Target, an acyltransferase from Bacteroidales: MKGNGNAWSTLFQKIYFMTLPSSGQRTKYIVKHANLFKHIGKGLFWQPRSFPSDPEFISIGDNVYIASGVEFINHDIIPHMLKKKYHTDDFAISRGCIEIDNNVMIGAKTIVLPDVKIGRNVIIGAGSVVVKDIPDNCVAAGVPCRVVGDFNLLVDKYKKRRN

Starting nanobody, numbered sequentially rather than by an antibody scheme: QVQLQESGGGLVQPGGSLRLSCAASGSISSIEATGWYRQTPGNQRELVATIIDDGTTQYADSLKGRFTISRENAENTVYLQMNSLKPEDTAIYYCKYVIYDDSKRLREYWGQGTQVTVSS

Structure prediction before any mutation:
Amino acid sequence: MKGNGNAWSTLFQKIYFMTLPSSGQRTKYIVKHANLFKHIGKGLFWQPRSFPSDPEFISIGDNVYIASGVEFINHDIIPHMLKKKYHTDDFAISRGCIEIDNNVMIGAKTIVLPDVKIGRNVIIGAGSVVVKDIPDNCVAAGVPCRVVGDFNLLVDKYKKRRN
Amino acid sequence: QVQLQESGGGLVQPGGSLRLSCAASGSISSIEATGWYRQTPGNQRELVATIIDDGTTQYADSLKGRFTISRENAENTVYLQMNSLKPEDTAIYYCKYVIYDDSKRLREYWGQGTQVTVSS
């Protein structure tokens, strides 16, 4: 996608996507339109009702589960306020990539800010705000999101739940 | 640039104790987590213990309270106290630091490893 899409078609896409009633239908829609994204791997599960505003800056690896209400923010609007305050166009809007590696679960209502890489084998707790890179093989949560545990220890705990 | 200096390994009899240390030096801006891992031949490195920025610790369940991770304030040094050592604790032990280079980019630093051998 060249990124010069019709503003009306983009608005209608977001409205249409929001009306899809199930996460299964929304996931299929995202995968069908994977060409709009920087990358979409295999095994995506997408629960959010919002279609990203800047999908060309979002890269998603394999086996990624994105829970309800997760938002991806690829740019900020601080320059708009500063332009008004200082009566100048000297404040540029910039966009940052979001990269999500393989085997990641992003908990409900998490906000992912621009210029962030979430490593492989990561669980992000619900309600987190991811402001910086998250290392591989961890459980991370909070505002701001930070490491709170180890992924493999969590896996070991689940394996011991045989009953 | 960060450099890690590990020490405290060696040969010990079953039931004995060792204290591993790992000091980080260089351009250290923000430490997210530190920890100890161990590896036996033919196996992947496994977590032994971690301590995160707020002081919270986690341990592999199999250690049953025999090992304690701690850190020294302002010294950028992490310790692993290993008590009641058993032959199955024989491994190469590695420290790991997770450090942010700036406000957002992170790097993982690993020690060179120190051998711990538990035998009679």

All structures and effects on binding are computed, not measured by experiment.

## Design 1: Q58L

Q58L replaces Gln58 in the binder's CDR2. The starting nanobody has no reliable pose, so its contacts are unknown. Here the substitution is predicted to keep binding about steady. Leu58 rests against target Gly149, with no clear benefit, and the parent sequence is unchanged.

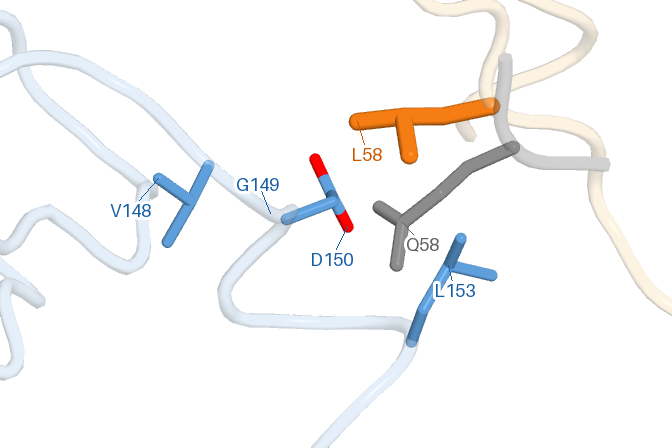
Q58L, with the old side chain gray, the new one orange, and target Val148, Gly149, Asp150 and Leu153 blue. Here and below, any dashes link polar atoms that lie close in one sampled model; only those that persist from model to model count as bonds in the text.

## Design 2: E32Y+D53Y+Y100D+R105E

These substitutions alter charges in all three CDRs, at positions with no established contacts. If E32Y+D53Y+Y100D+R105E is introduced, binding is expected to suffer. The pose remains uncertain, so contacts cannot explain the loss or single out a culprit. None of the four is kept.

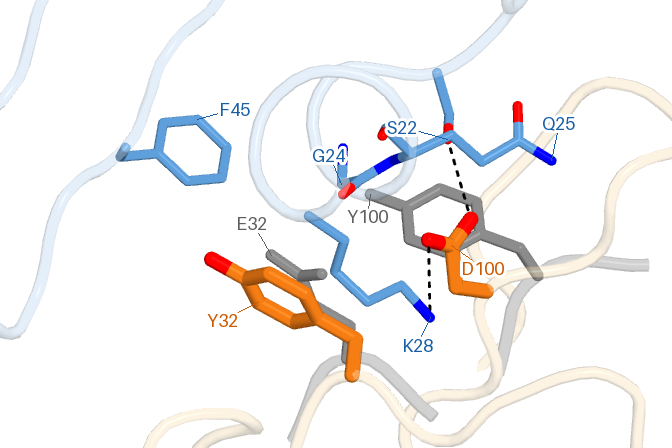
Y100D and E32Y near target Ser22, Gly24, Gln25, Lys28 and Phe45, with the old binder laid onto the new pose.

## Design 3: E32M

E32M exchanges CDR1's Glu32, whose partners are unknown, for a flexible nonpolar residue. Predicted binding under this substitution is impaired. There is still no dependable pose from which to infer a reason, and Glu32 stays.

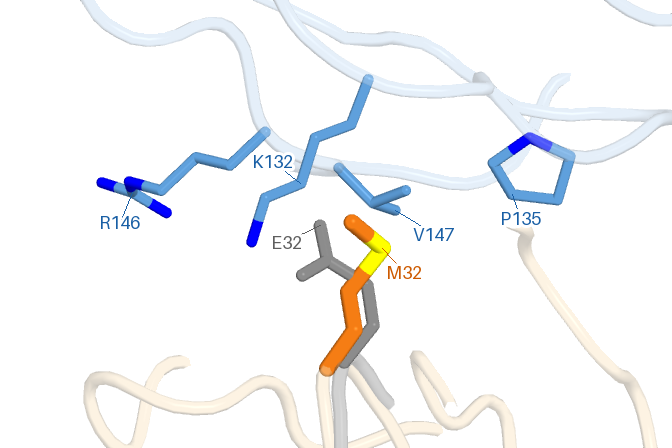
E32M with target Lys132, Pro135, Arg146 and Val147.

## Design 4: L106R

L106R puts a long, positive side chain in place of CDR3's Leu106, which has no assignable contacts. With this change, modelled binding goes down. The binder again cannot be placed reliably, leaving the cause open, and the substitution is dropped.

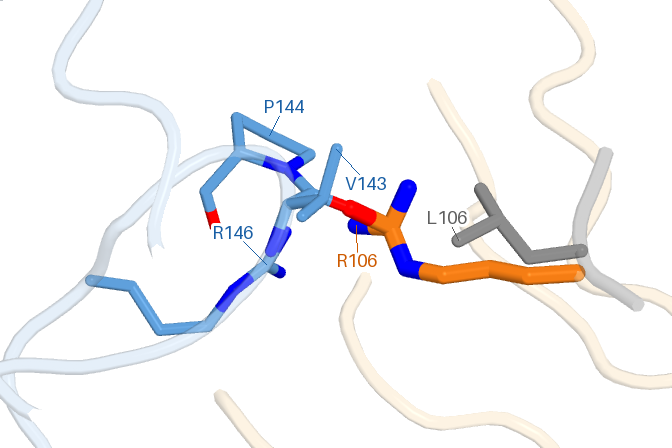
L106R near target Val143, Pro144 and Arg146, with the old binder superimposed on the new pose.

## Design 5: L106V

L106V shortens the same leucine, still without known partners, to a β-branched residue. The substitution makes predicted binding far stronger. The binder now adopts a defined pose, with Val106 against Asp133 and Pro135 in a target loop. A compact nonpolar group probably fits beside the proline ring better than the longer leucine or arginine. L106V enters the parent sequence.

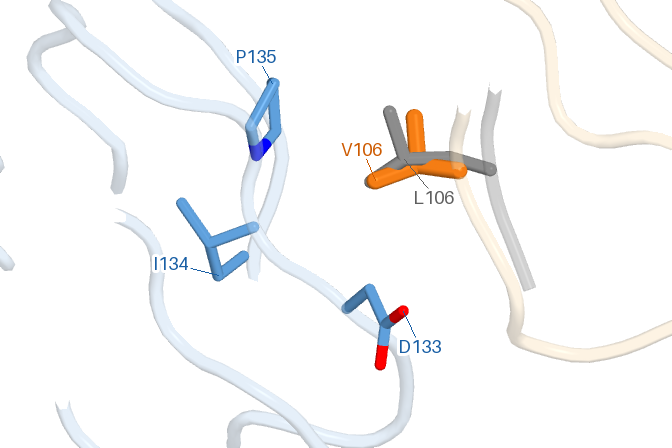
L106V with target Asp133, Ile134 and Pro135.

## Design 6: I28V

I28V trims Ile28 in CDR1, which has no consistent contact with the target. This variant's computed binding is on par with that of the parent sequence. Val28 also finds no partner, which likely explains the indifference. Ile28 is retained.

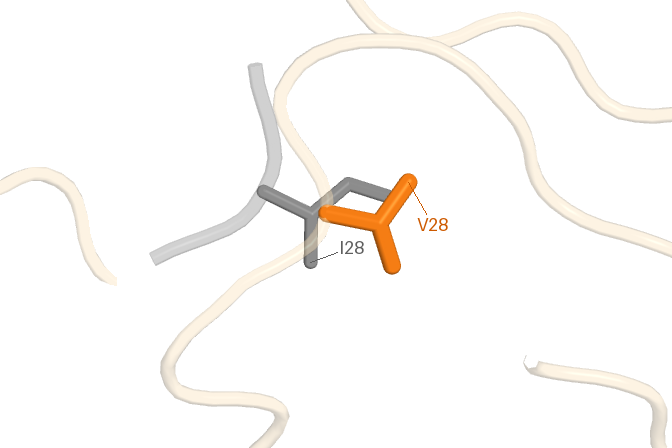
I28V, with no target residue near enough to draw.

## Design 7: I52A+Y59F+K104N+E108V

In CDR2, Ile52 lies against target Val147 and Val148, while Tyr59 grazes target Leu153. In CDR3, Lys104 hydrogen-bonds to the backbone of target Pro114, leans on target Asp115 and Lys132, and pairs its backbone with that of target Asp133. Binder Glu108 sits near the similarly charged target Asp136.

Here I52A+Y59F+K104N+E108V sharply lowers predicted binding. The defined pose is lost. Reduced packing at position 52 or loss of the lysine's contacts could outweigh any relief of repulsion at position 108, but the effects cannot be separated. All four substitutions are discarded.

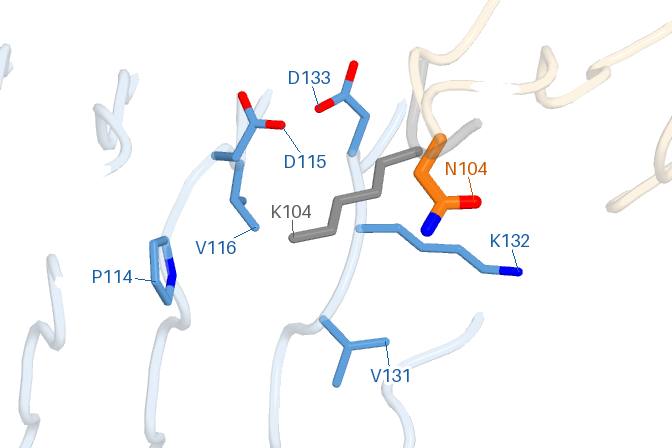
K104N with target Pro114, Asp115, Val116, Val131, Lys132 and Asp133.

## Design 8: E32R

E32R reverses the charge of binder Glu32, which touches target Val147 and hydrogen-bonds to its backbone. If it is introduced, the computed verdict is a large impairment of binding. Arg32 ends up near target Arg146, so repulsion between positive charges probably compounds the loss of the glutamate's contacts. The parent sequence stands.

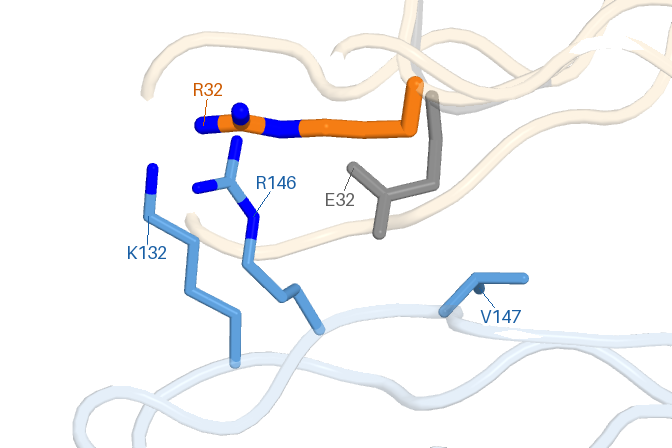
E32R with target Lys132, Arg146 and Val147.

## Design 9: Q58L

Q58L is now made alongside Val106. In this parent sequence, binder Gln58 contacts target Gly149 and Leu153 and hydrogen-bonds to the backbone of target Asp150. Predicted binding under Q58L is improved.

Leu58 keeps only the Gly149 contact, so contacts alone do not explain the gain. Leucine may cover the strand surface that glycine leaves exposed. Since the same substitution is neutral in design 1, its benefit seems to depend on Val106 settling the pose. Q58L is carried forward.

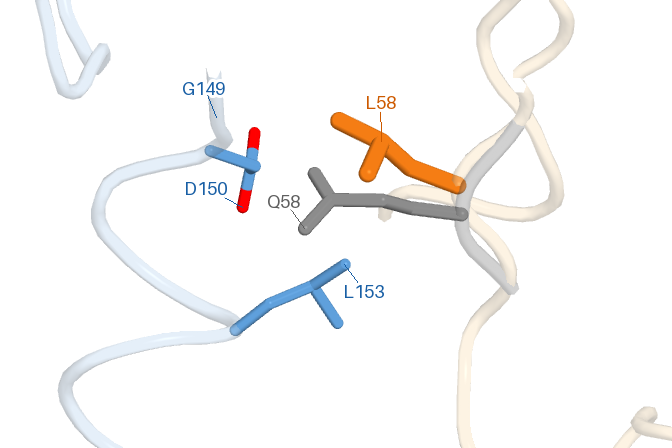
Q58L with target Gly149, Asp150 and Leu153.

## Design 10: E32I+A33F+I52L+K104R

Binder Glu32 packs against and hydrogen-bonds to target Val147, binder Ala33 has no regular partner, and binder Ile52 meets target Val147 and Val148. Binder Lys104 engages target Pro114, Asp115, Lys132 and Asp133. With E32I+A33F+I52L+K104R, modelled binding goes up.

Ile32 spans target Pro135 and Val147, and Phe33 adds packing against that proline. Leu52 holds on to both valines, while Arg104 only brushes target Asp133. Broader burial of the nonpolar patch plausibly outweighs the lost hydrogen bonds, although no single substitution can be credited. Nonpolar character at position 32 is not sufficient by itself, given the predicted loss with methionine in the starting sequence. All four join the parent sequence.

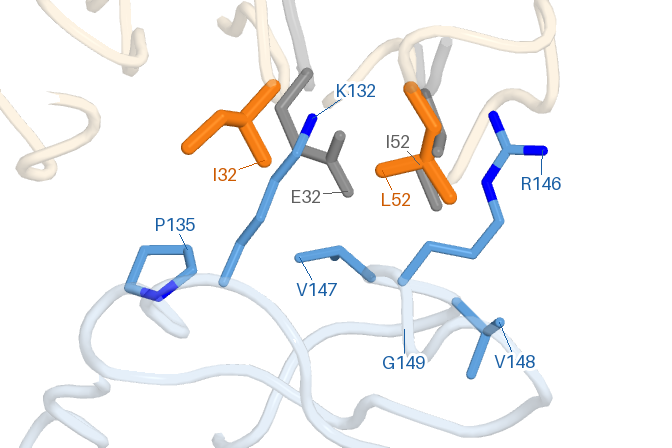
I52L and E32I with target Lys132, Pro135, Arg146, Val147, Val148 and Gly149.

## Design 11: V106F

V106F places an aromatic ring where binder Val106 meets target Asp133 and Pro135. It makes predicted binding far weaker. Phe106 touches both residues and also target Ile134, so the loss is not one of missing contacts. The ring may be too bulky for the surrounding interface to seat well, consistent with valine also outperforming leucine and arginine. Val106 stays.

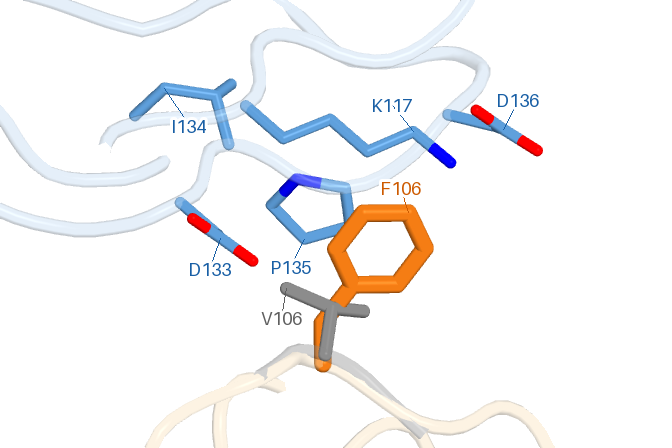
V106F with target Lys117, Asp133, Ile134, Pro135 and Asp136.

## Design 12: F33Y

F33Y adds a hydroxyl to binder Phe33, which rests on target Pro135. The variant's binding is computed to be about level with that of the parent sequence. Tyr33 makes glancing contacts with target Pro135, Asp136 and Val147, perhaps trading firm packing for wider, lighter coverage. Phe33 is kept.

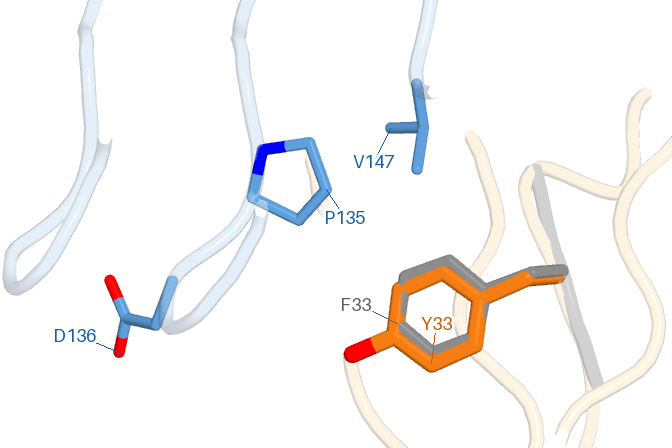
F33Y with target Pro135, Asp136 and Val147.

## Design 13: I31V

I31V shortens Ile31, a CDR1 residue with no lasting target contact. Here the substitution leaves expected binding about steady. Val31 does not engage the target either, so the missing methyl group probably matters little. The parent sequence is unchanged.

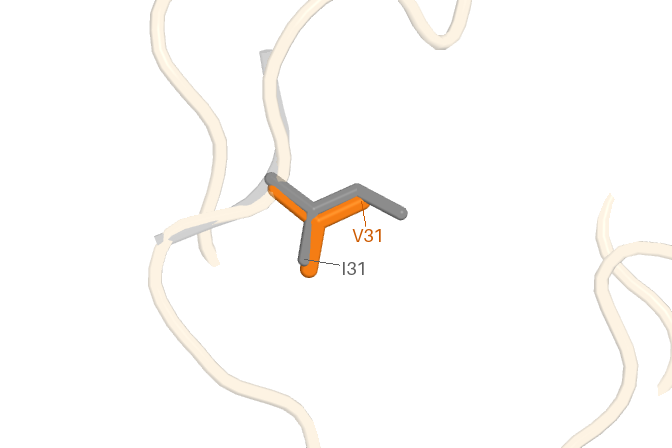
I31V, with no target residue within drawing range.

## Design 14: S30D

S30D adds a negative charge at CDR1's Ser30, which has no stable partner on the target. If it is introduced, the prediction for binding is essentially no change. Asp30 remains unengaged. Elsewhere, binder Arg105 gains a contact with target Lys117, apparently without much effect. S30D is not adopted.

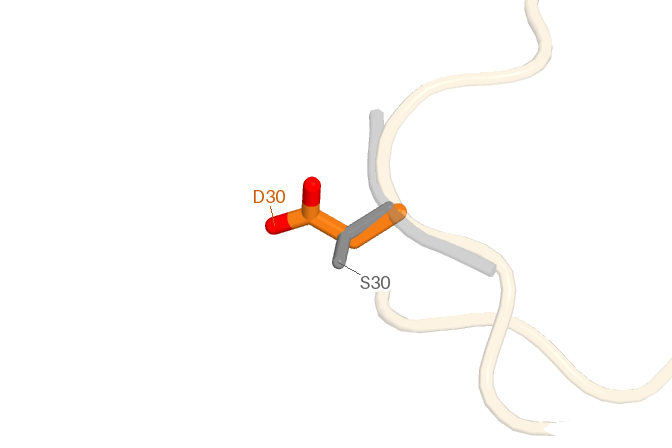
S30D, with no target residue close enough to show.

## Design 15: D101E

D101E lengthens CDR3's Asp101, which makes no persistent target contact. Modelled binding under D101E is preserved. Glu101 gains no partner, but binder Arg104 forms hydrogen bonds to the backbones of target Pro114, Asp115 and Val131, while binder Tyr100 loses its packing against target Asp133. These shifts may offset each other, and Asp101 stays.

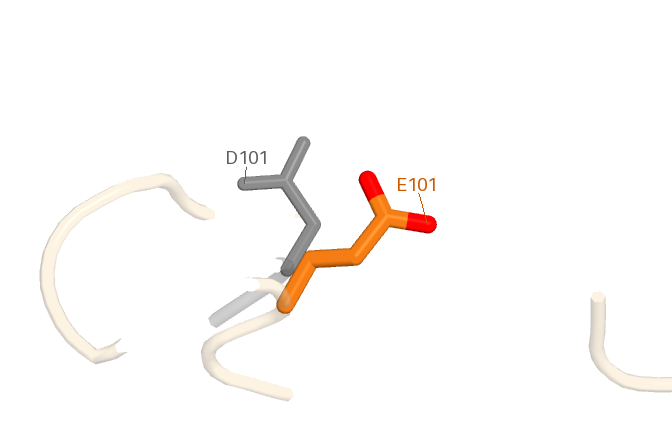
D101E, with no target residue near enough to appear.

## Design 16: S103G

S103G removes the side chain of CDR3's Ser103, which has no regular contact with the target. With this substitution, predicted binding stays about where it is. The Gly103 backbone hydrogen-bonds to target Lys132. Binder Arg104 gains a salt bridge to target Asp115 and hydrogen bonds to the backbones of target Pro114 and Val131, while binder Tyr100 again stops packing against target Asp133. The loop seems to exchange one set of contacts for another of similar worth, and S103G is not kept.

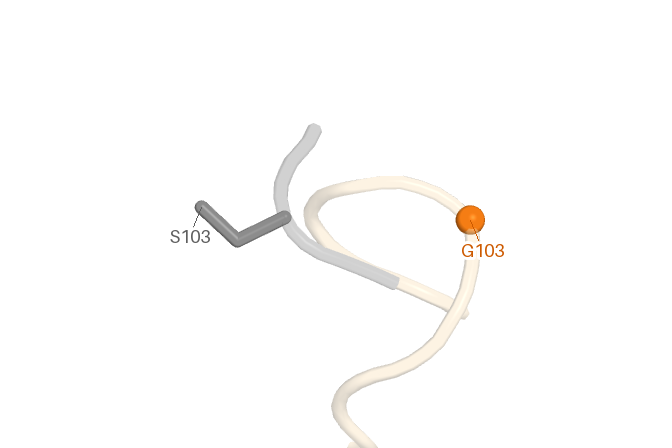
S103G, with the old binder laid onto the new pose and no target residue close enough to draw.

## Final design and what the target favors

The best overall is design 10, which carries E32I+A33F+I52L+Q58L+K104R+L106V. It has a confidently modelled interface and is predicted to bind far better than the starting nanobody.

Final sequence: QVQLQESGGGLVQPGGSLRLSCAASGSISSIIFTGWYRQTPGNQRELVATILDDGTTLYADSLKGRFTISRENAENTVYLQMNSLKPEDTAIYYCKYVIYDDSRRVREYWGQGTQVTVSS

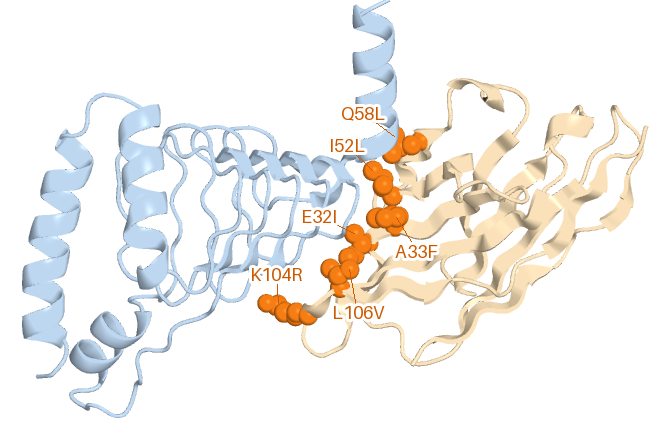
The final complex, with the target pale blue, the binder pale orange, and side chains that differ from the start as orange spheres.

The predictions favor closely fitted nonpolar side chains over target Pro135 and the target strand from Val147 to Gly149. The clearest preference is for a small, branched valine at binder position 106, followed by leucine at 58 once that valine is present. Binder Ile32, Phe33 and Leu52 extend the same patch, though they are introduced only as a group with Arg104, and tyrosine serves about as well at 33. Binder Val98 also meets the proline, and framework Leu47 lies against target Asp150 and Leu153.

Polar contacts complete the modelled interface, although none is tested alone. Binder Tyr100 packs against target Lys132 and Asp133 and hydrogen-bonds to the latter's backbone. Binder Arg105 forms salt bridges with target Asp115 and Asp133, and binder Asp61 forms one with target Lys160.

The predictions disfavor longer or bulkier side chains at binder position 106, a positive charge at 32 beside target Arg146, and the combination I52A+Y59F+K104N+E108V. The small changes tried at binder positions 28, 30, 31, 101 and 103 bring no clear predicted gain, even when new hydrogen bonds appear.